Target, an acyl carrier protein from Streptococcus: MNIETRLLKLLSKNGFQITLDNLDYPLDFDSLRYMELLILIEEEFGFDLHESDFVELYTFKDLFEFVITEYEKNR

Starting binder, a 122-residue nanobody (VHH): QVQLQESGGGSVQPGGSLTLSCAASGYTEDIKASGWFRQAPGKENEGVAAIRISNGITTYADSVKGRFTISRDNAKDTVYLRMNSLKPEDTAIYYCASVVLFPGSTSAEEYWGQGTQVTVSS

In silico complex, binder last:
Amino acid sequence: MNIETRLLKLLSKNGFQITLDNLDYPLDFDSLRYMELLILIEEEFGFDLHESDFVELYTFKDLFEFVITEYEKNR
Amino acid sequence: QVQLQESGGGSVQPGGSLTLSCAASGYTEDIKASGWFRQAPGKENEGVAAIRISNGITTYADSVKGRFTISRDNAKDTVYLRMNSLKPEDTAIYYCASVVLFPGSTSAEEYWGQGTQVTVSS
């Protein structure tokens, strides 16, 4: 299963209504929802995400590109 | 199961301070993040502050940055919200919430307290 599909399934399972058609949707979360998203990604893909990684993420598209890039570094 | 109990609510005048506490019990080792939400009369529930347990990273709603501080004690079972420079618009029921992720799970579980009232008025 490719990374985009895994990420979409993770988001859907946890109540995020994101598809490939609305990736320009902003990452404007409340405080806890944002923390939840980061924790889920770290556990699913085995990353260690740092606060500096988030500074330039504004949309779900930015998040998808970030996750794909990080995963491919460890292939 | 995780159980959350808030305390510390009350009434203060504008400019005053309060500290809310959220004591957790049960499967507390699987709590990954905790936070505070609030709901004012006639408004939707909004996130106020959150803290990530493993590394202590915090986030805040723009409306409370510089005035509110989220923290936890060394025992790791109690989370606090110190609220300074309170304004009438901070009046709301404040809820503690925690995100739990069990090993091997791909679904997070959210647990909520019963709420504590904060009222800011002259």

Residues are numbered sequentially along each chain, not by an antibody scheme. The site is mostly helical. On the target, the greasy side chains of L32, M35, I39 and L40 lie among the acids D30, E36, E42, E43 and E51, along with the polar K13, N14, S31 and R33. The binder's CDR1 and CDR2 cover M35 and its neighbors, while CDR3 reaches from L32 across to N14.

The structures are models, and every change in binding below is predicted rather than measured. Each step mutates the current lead, the best design so far, and is compared with it.

## Step 1: L101Q + S107F

With L101Q + S107F, the binder is likely on par with the starting design. In CDR3, L101 rests against the target's L40 and E43, whereas Q101 lies against N14 and hydrogen-bonds to the backbone of K13. F107 only grazes the target, as the serine did. Elsewhere, the binder's I57 loses its contact with E51, and its E110 loses a salt bridge to R33. Gains and losses may simply cancel, and neither mutation is kept.

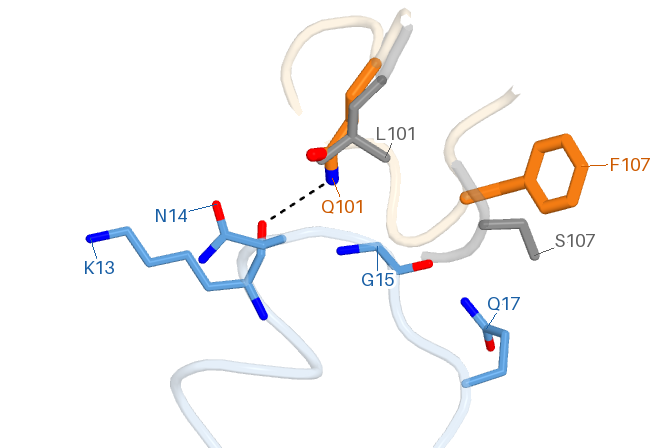
L101Q + S107F near the target's K13, N14, G15 and Q17, with the old binder laid onto the new pose, old side chains gray, new ones orange and target residues blue. Only one of the repeated predictions is pictured each time, with dashes for its possible hydrogen bonds; the text goes by what most predictions agree on, which may be fewer bonds.

## Step 2: S34N + T59I

For S34N + T59I, the predicted effect is negligible. The binder's position 34, in CDR1, brushes the target's L32 with either side chain. In CDR2, I59 spreads over the target's S31, Y34 and M35, where threonine covered only M35, but the E110 salt bridge again disappears. The wider contact brings no net gain, so the starting design stays.

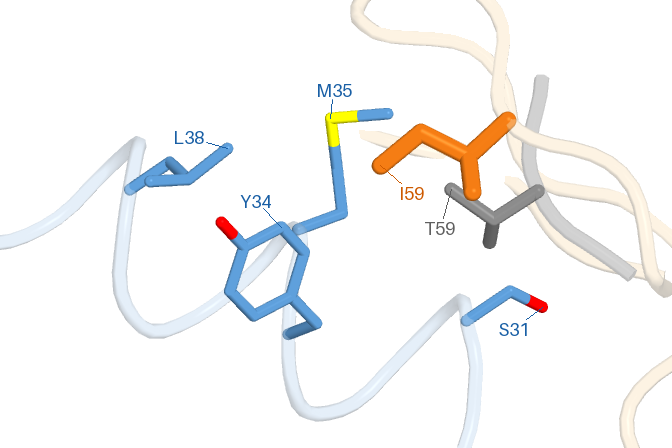
T59I beside the target's S31, Y34, M35 and L38.

## Step 3: A97W

Set against the current lead, A97W is predicted to bind less well. A97 sits at the base of CDR3, just within reach of the target's L32. The tryptophan variant yields no reliable model of the complex, so its contacts are unknown. Plausibly there is no room for so large a ring, and alanine stays.

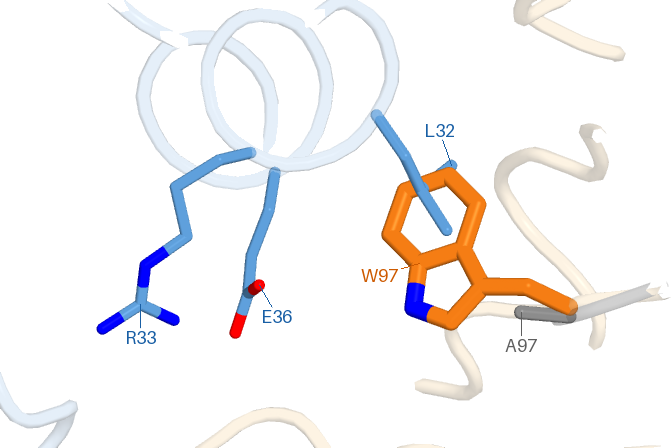
A97W laid onto the earlier design's pose, near the target's L32, R33 and E36.

## Step 4: L101K

With L101K, the binder is expected to hold the target more firmly. Lysine keeps leucine's contacts with the target's L40 and E43 and adds a salt bridge to E43. Its hydrocarbon stem and charged tip seem to suit a spot where a greasy residue adjoins an acid. This variant becomes the current lead.

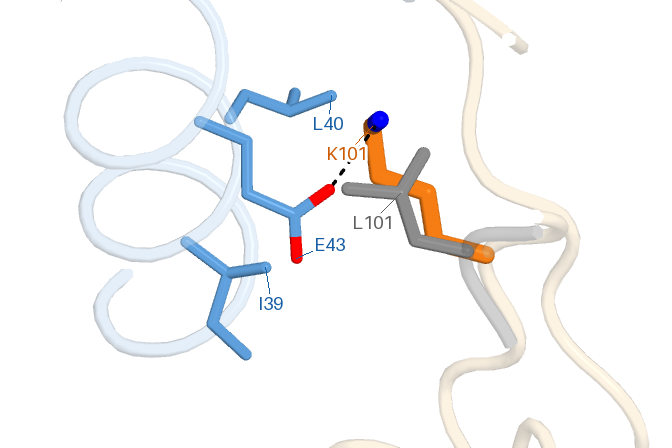
L101K with the target's I39, L40 and E43.

## Step 5: V99A + K101T

V99A + K101T likely makes a far poorer binder. In the current lead, V99 of CDR3 sits against the target's L32 and E36, while K101 reaches L40 and E43. The variant cannot be placed with confidence. Both side chains shrink and a positive charge goes, so either mutation could be responsible. Both are dropped.

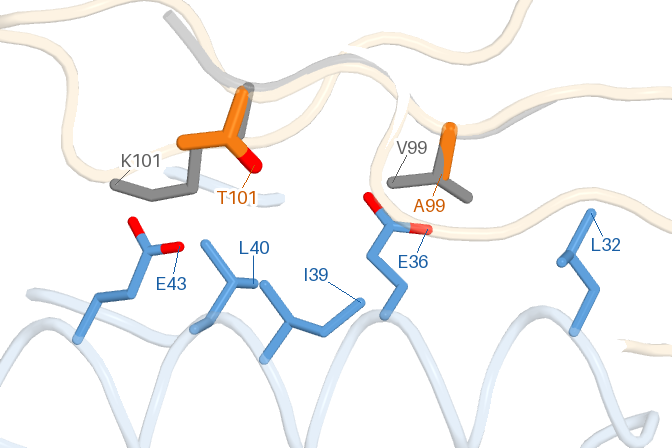
V99A + K101T laid onto the earlier design's pose, near the target's L32, E36, I39, L40 and E43.

## Step 6: E110W

The computed verdict on E110W is favorable. E110, in CDR3, forms a salt bridge with the target's R33 but also puts a negative charge near E36. Tryptophan instead lies across L32, R33 and E36 and donates a hydrogen bond to E36. Broader packing and relief of repulsion probably outweigh both the lost bridge and a hydrogen bond lost between the binder's R52 and the backbone of the target's L49. The current lead now carries L101K + E110W.

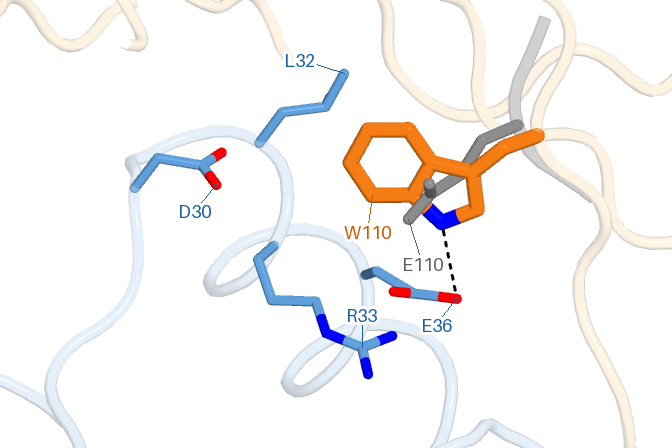
E110W among the target's D30, L32, R33 and E36.

## Step 7: I57H + A97G

The I57H + A97G variant falls far below the current lead in predicted binding. No dependable pose emerges. I57, in CDR2, had leaned on the target's E51, and A97 had only skimmed L32. Histidine might disturb the first contact, or glycine might loosen the base of CDR3, but the pair does not tell us which. Neither is kept.

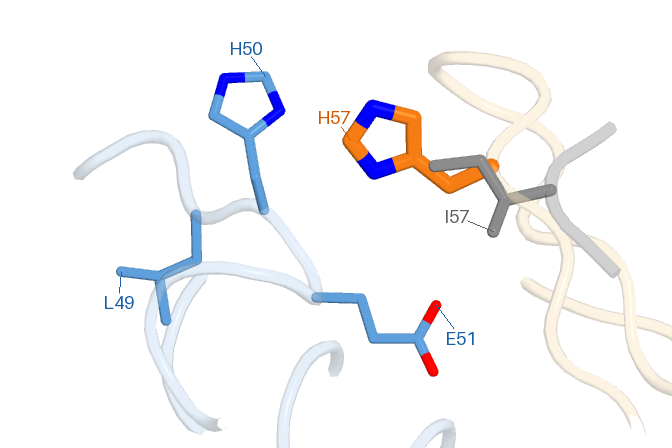
I57H near the target's L49, H50 and E51.

## Step 8: G35V + S107T

With G35V + S107T, the modelled hold on the target is much weaker. The binder's G35 lies at the fringe of the target's L32, and S107 at the fringe of K13 and N14. Such slight contacts do not explain why the variant has no convincing pose. Valine may crowd a place that fits only glycine, though that mutation is not tested alone. The current lead stands.

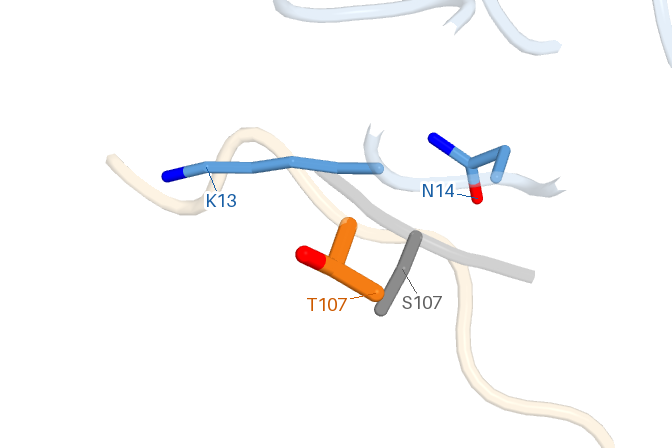
S107T near the target's K13 and N14.

## Step 9: R52I

R52I is likely a much poorer binder than the current lead. R52, in CDR2, lies against the target's M35 and forms a salt bridge with E42. Isoleucine offers a greasy surface but nothing to pair with the acid, and the complex can no longer be modelled with confidence. This single mutation suggests that a polar partner for E42 matters, and arginine stays.

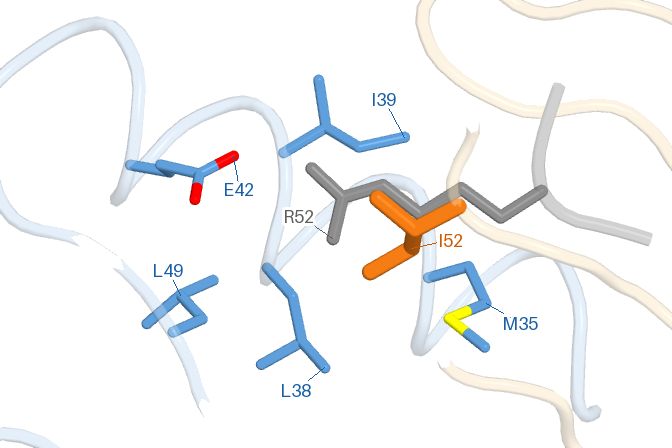
R52I with the target's M35, L38, I39, E42 and L49.

## Step 10: S34W + R52W

S34W + R52W is predicted to be strongly detrimental. The binder again gives up its salt bridge to the target's E42, and a bulky ring replaces the small serine near L32. With no trustworthy pose, we cannot separate lost charge from possible crowding. Both mutations are discarded.

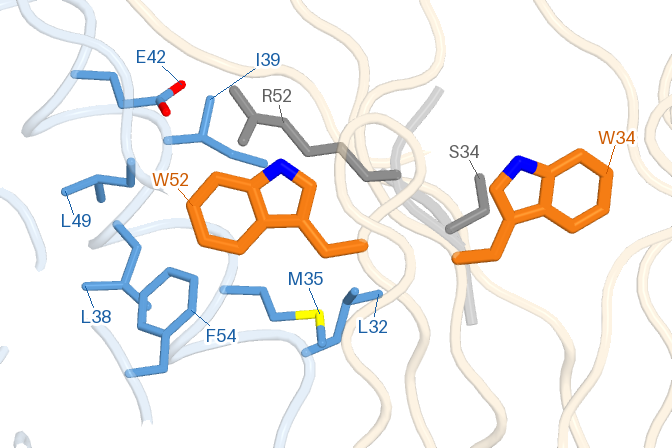
S34W + R52W with the target's L32, M35, L38, I39, E42, L49 and F54.

## Step 11: G35P + R52I

Compared with the current lead, G35P + R52I has far weaker computed binding. Its placement on the target is again uncertain. Proline would restrict the binder's backbone near the target's L32, but R52I alone already gives a drop of this kind, so we learn little about position 35. Neither is carried forward.

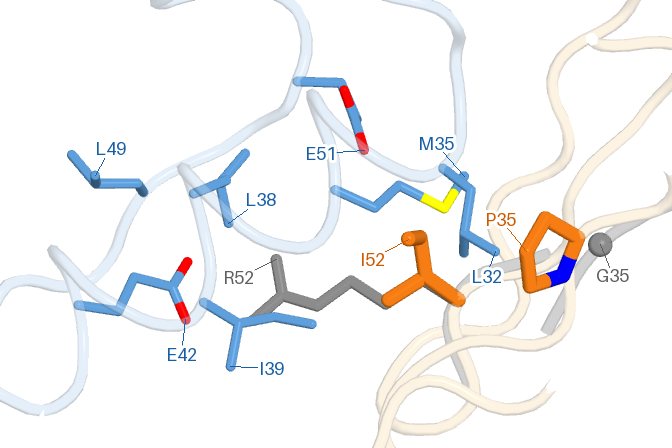
G35P + R52I laid onto the earlier design's pose, near the target's L32, M35, I39 and E42.

## Step 12: R52H + A108T

With R52H + A108T, the binder is expected to hold the target about as firmly as before. H52 touches the target's M35 and I39 and replaces the E42 salt bridge with a hydrogen bond. In CDR3, T108 keeps alanine's backbone bond to N14 and contact with E36, adding a hydrogen bond to E36 and contact with L40. The binder's K32 also gains a salt bridge to E43, and its T59 a hydrogen bond to the backbone of S31.

Histidine may suffice because it still engages E42, although the other gains could mask a cost. The current lead is unchanged.

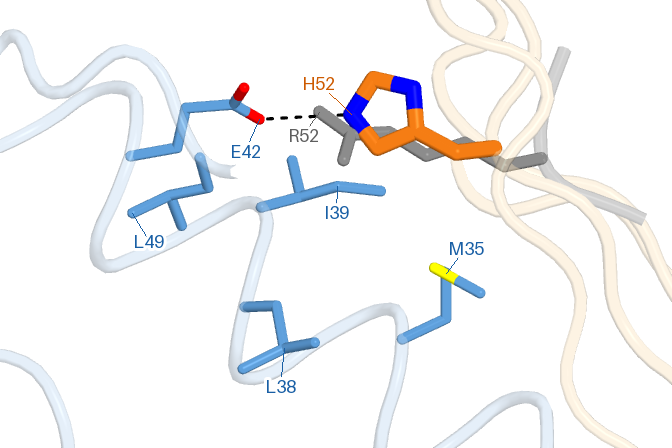
R52H with the target's M35, L38, I39, E42 and L49.

## Step 13: K101L + S107V

K101L + S107V likely gives a better binder. Position 101 returns to leucine, still against the target's L40 and E43 but without the salt bridge. V107 settles against K13, which serine hardly reached, presumably using the lysine's hydrocarbon stem. Since leucine trailed lysine in step 4, valine is a tempting explanation, but it is not isolated and the background has changed. The current lead now differs from the start by S107V + E110W.

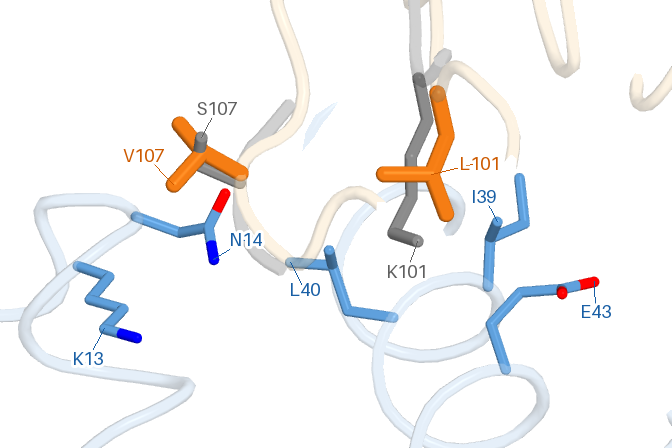
K101L + S107V with the target's K13, N14, I39, L40 and E43.

## Step 14: V99S

The predicted verdict on V99S is a large loss. Valine's branched side chain fits against the target's L32 and E36, while the smaller, polar serine leaves the variant without a credible pose. Together with step 5, this suggests that position 99 needs nonpolar bulk. Valine stays.

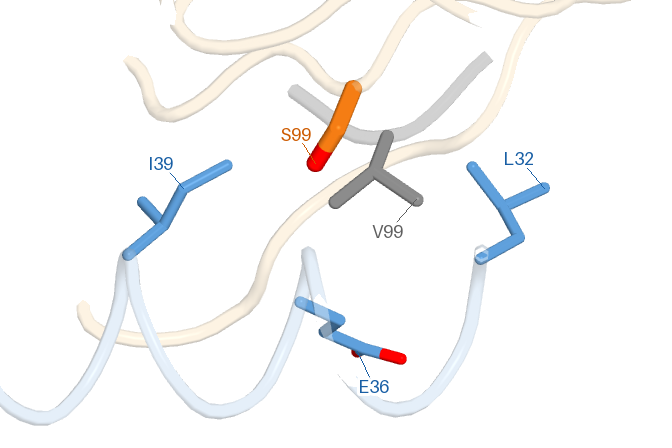
V99S near the target's L32, E36 and I39.

## Step 15: I57R + A108G

Set against the current lead, I57R + A108G shows inferior predicted binding. Arginine might seem a natural partner for the target's E51, yet R57 only brushes M35, H50 and E51, giving up isoleucine's closer contact and forming no salt bridge. G108 retains the backbone bond to N14 but no longer rests on E36, and the binder's V107 slips off K13. Thinner packing probably accounts for the loss, and both mutations are dropped.

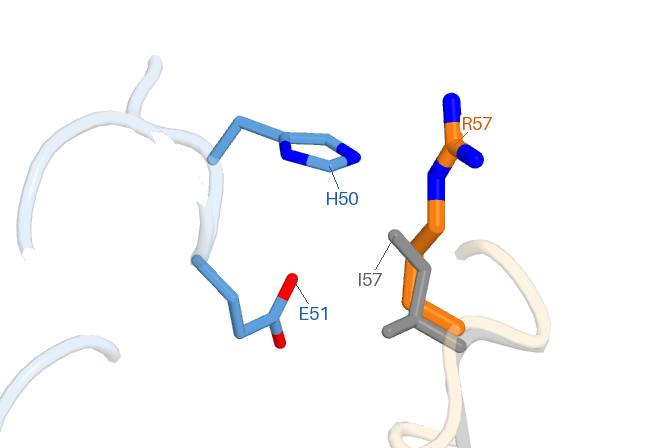
I57R beside the target's H50 and E51.

## Step 16: T59G + A108S

With T59G + A108S, the binder is predicted to grip the target more firmly. G59 largely withdraws, giving up threonine's hydrogen bond to the target's S31 and its packing on M35. S108 preserves alanine's contacts and adds hydrogen bonds to both N14 and E36. A small hydroxyl side chain seems well suited between these polar residues, though glycine may also help by letting the binder settle differently. Both mutations enter the current lead.

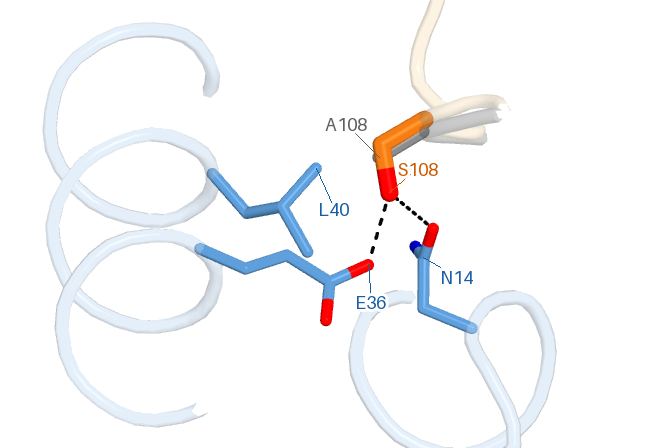
A108S with the target's N14, E36 and L40.

## Step 17: S34P

S34P likely makes a far poorer binder than the current lead. The binder's S34 has only a glancing contact with the target's L32, yet the proline variant cannot be positioned reliably. Asparagine was tolerated here in step 2, so the cause may lie in the backbone, which proline constrains and deprives of an amide hydrogen. Serine stays.

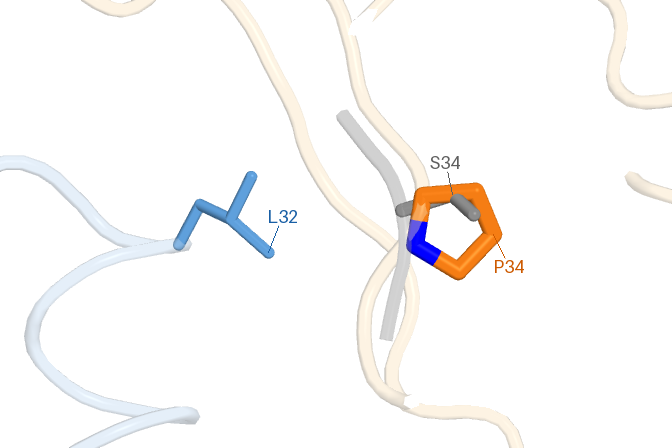
S34P laid onto the earlier design's pose, near the target's L32.

## What this target wants

The best design comes from step 16 and carries T59G + S107V + A108S + E110W. It is predicted to bind far better than the start, with moderate confidence in the modelled interface.

Final sequence: QVQLQESGGGSVQPGGSLTLSCAASGYTEDIKASGWFRQAPGKENEGVAAIRISNGITGYADSVKGRFTISRDNAKDTVYLRMNSLKPEDTAIYYCASVVLFPGSTVSEWYWGQGTQVTVSS

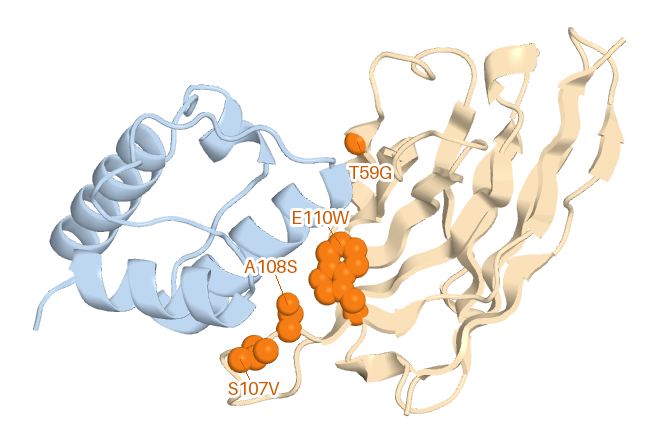
The whole final complex, with the target pale blue, the binder pale orange and side chains that differ from the start as orange spheres.

The predictions favor nonpolar cover for the target's greasy residues, with hydrogen-bond donors or positive charges for the acids beside them. The binder's A33, F37 and A50 cover L32 and M35 between them, and its K32 lies on I39, though none of these is varied. The clearest preferences are for valine at 99 against L32 and E36, tryptophan at 110 over L32, R33 and E36, and a partner for E42 at 52, arginine or possibly histidine.

Position 101 accepts leucine or lysine against L40 and E43. On the weaker evidence of paired mutations, the models favor valine at 107 against K13, serine at 108 between N14 and E36, and isoleucine at 57 against E51, while 59 can do without a side chain.

The predictions argue against an acid facing E36, a small residue at 99 and a purely greasy one at 52. They also disfavor tryptophan at 97 and proline at 34, and give no support for replacing the binder's G35. Those three positions scarcely touch the target, but they may hold the binder in the shape its other contacts require.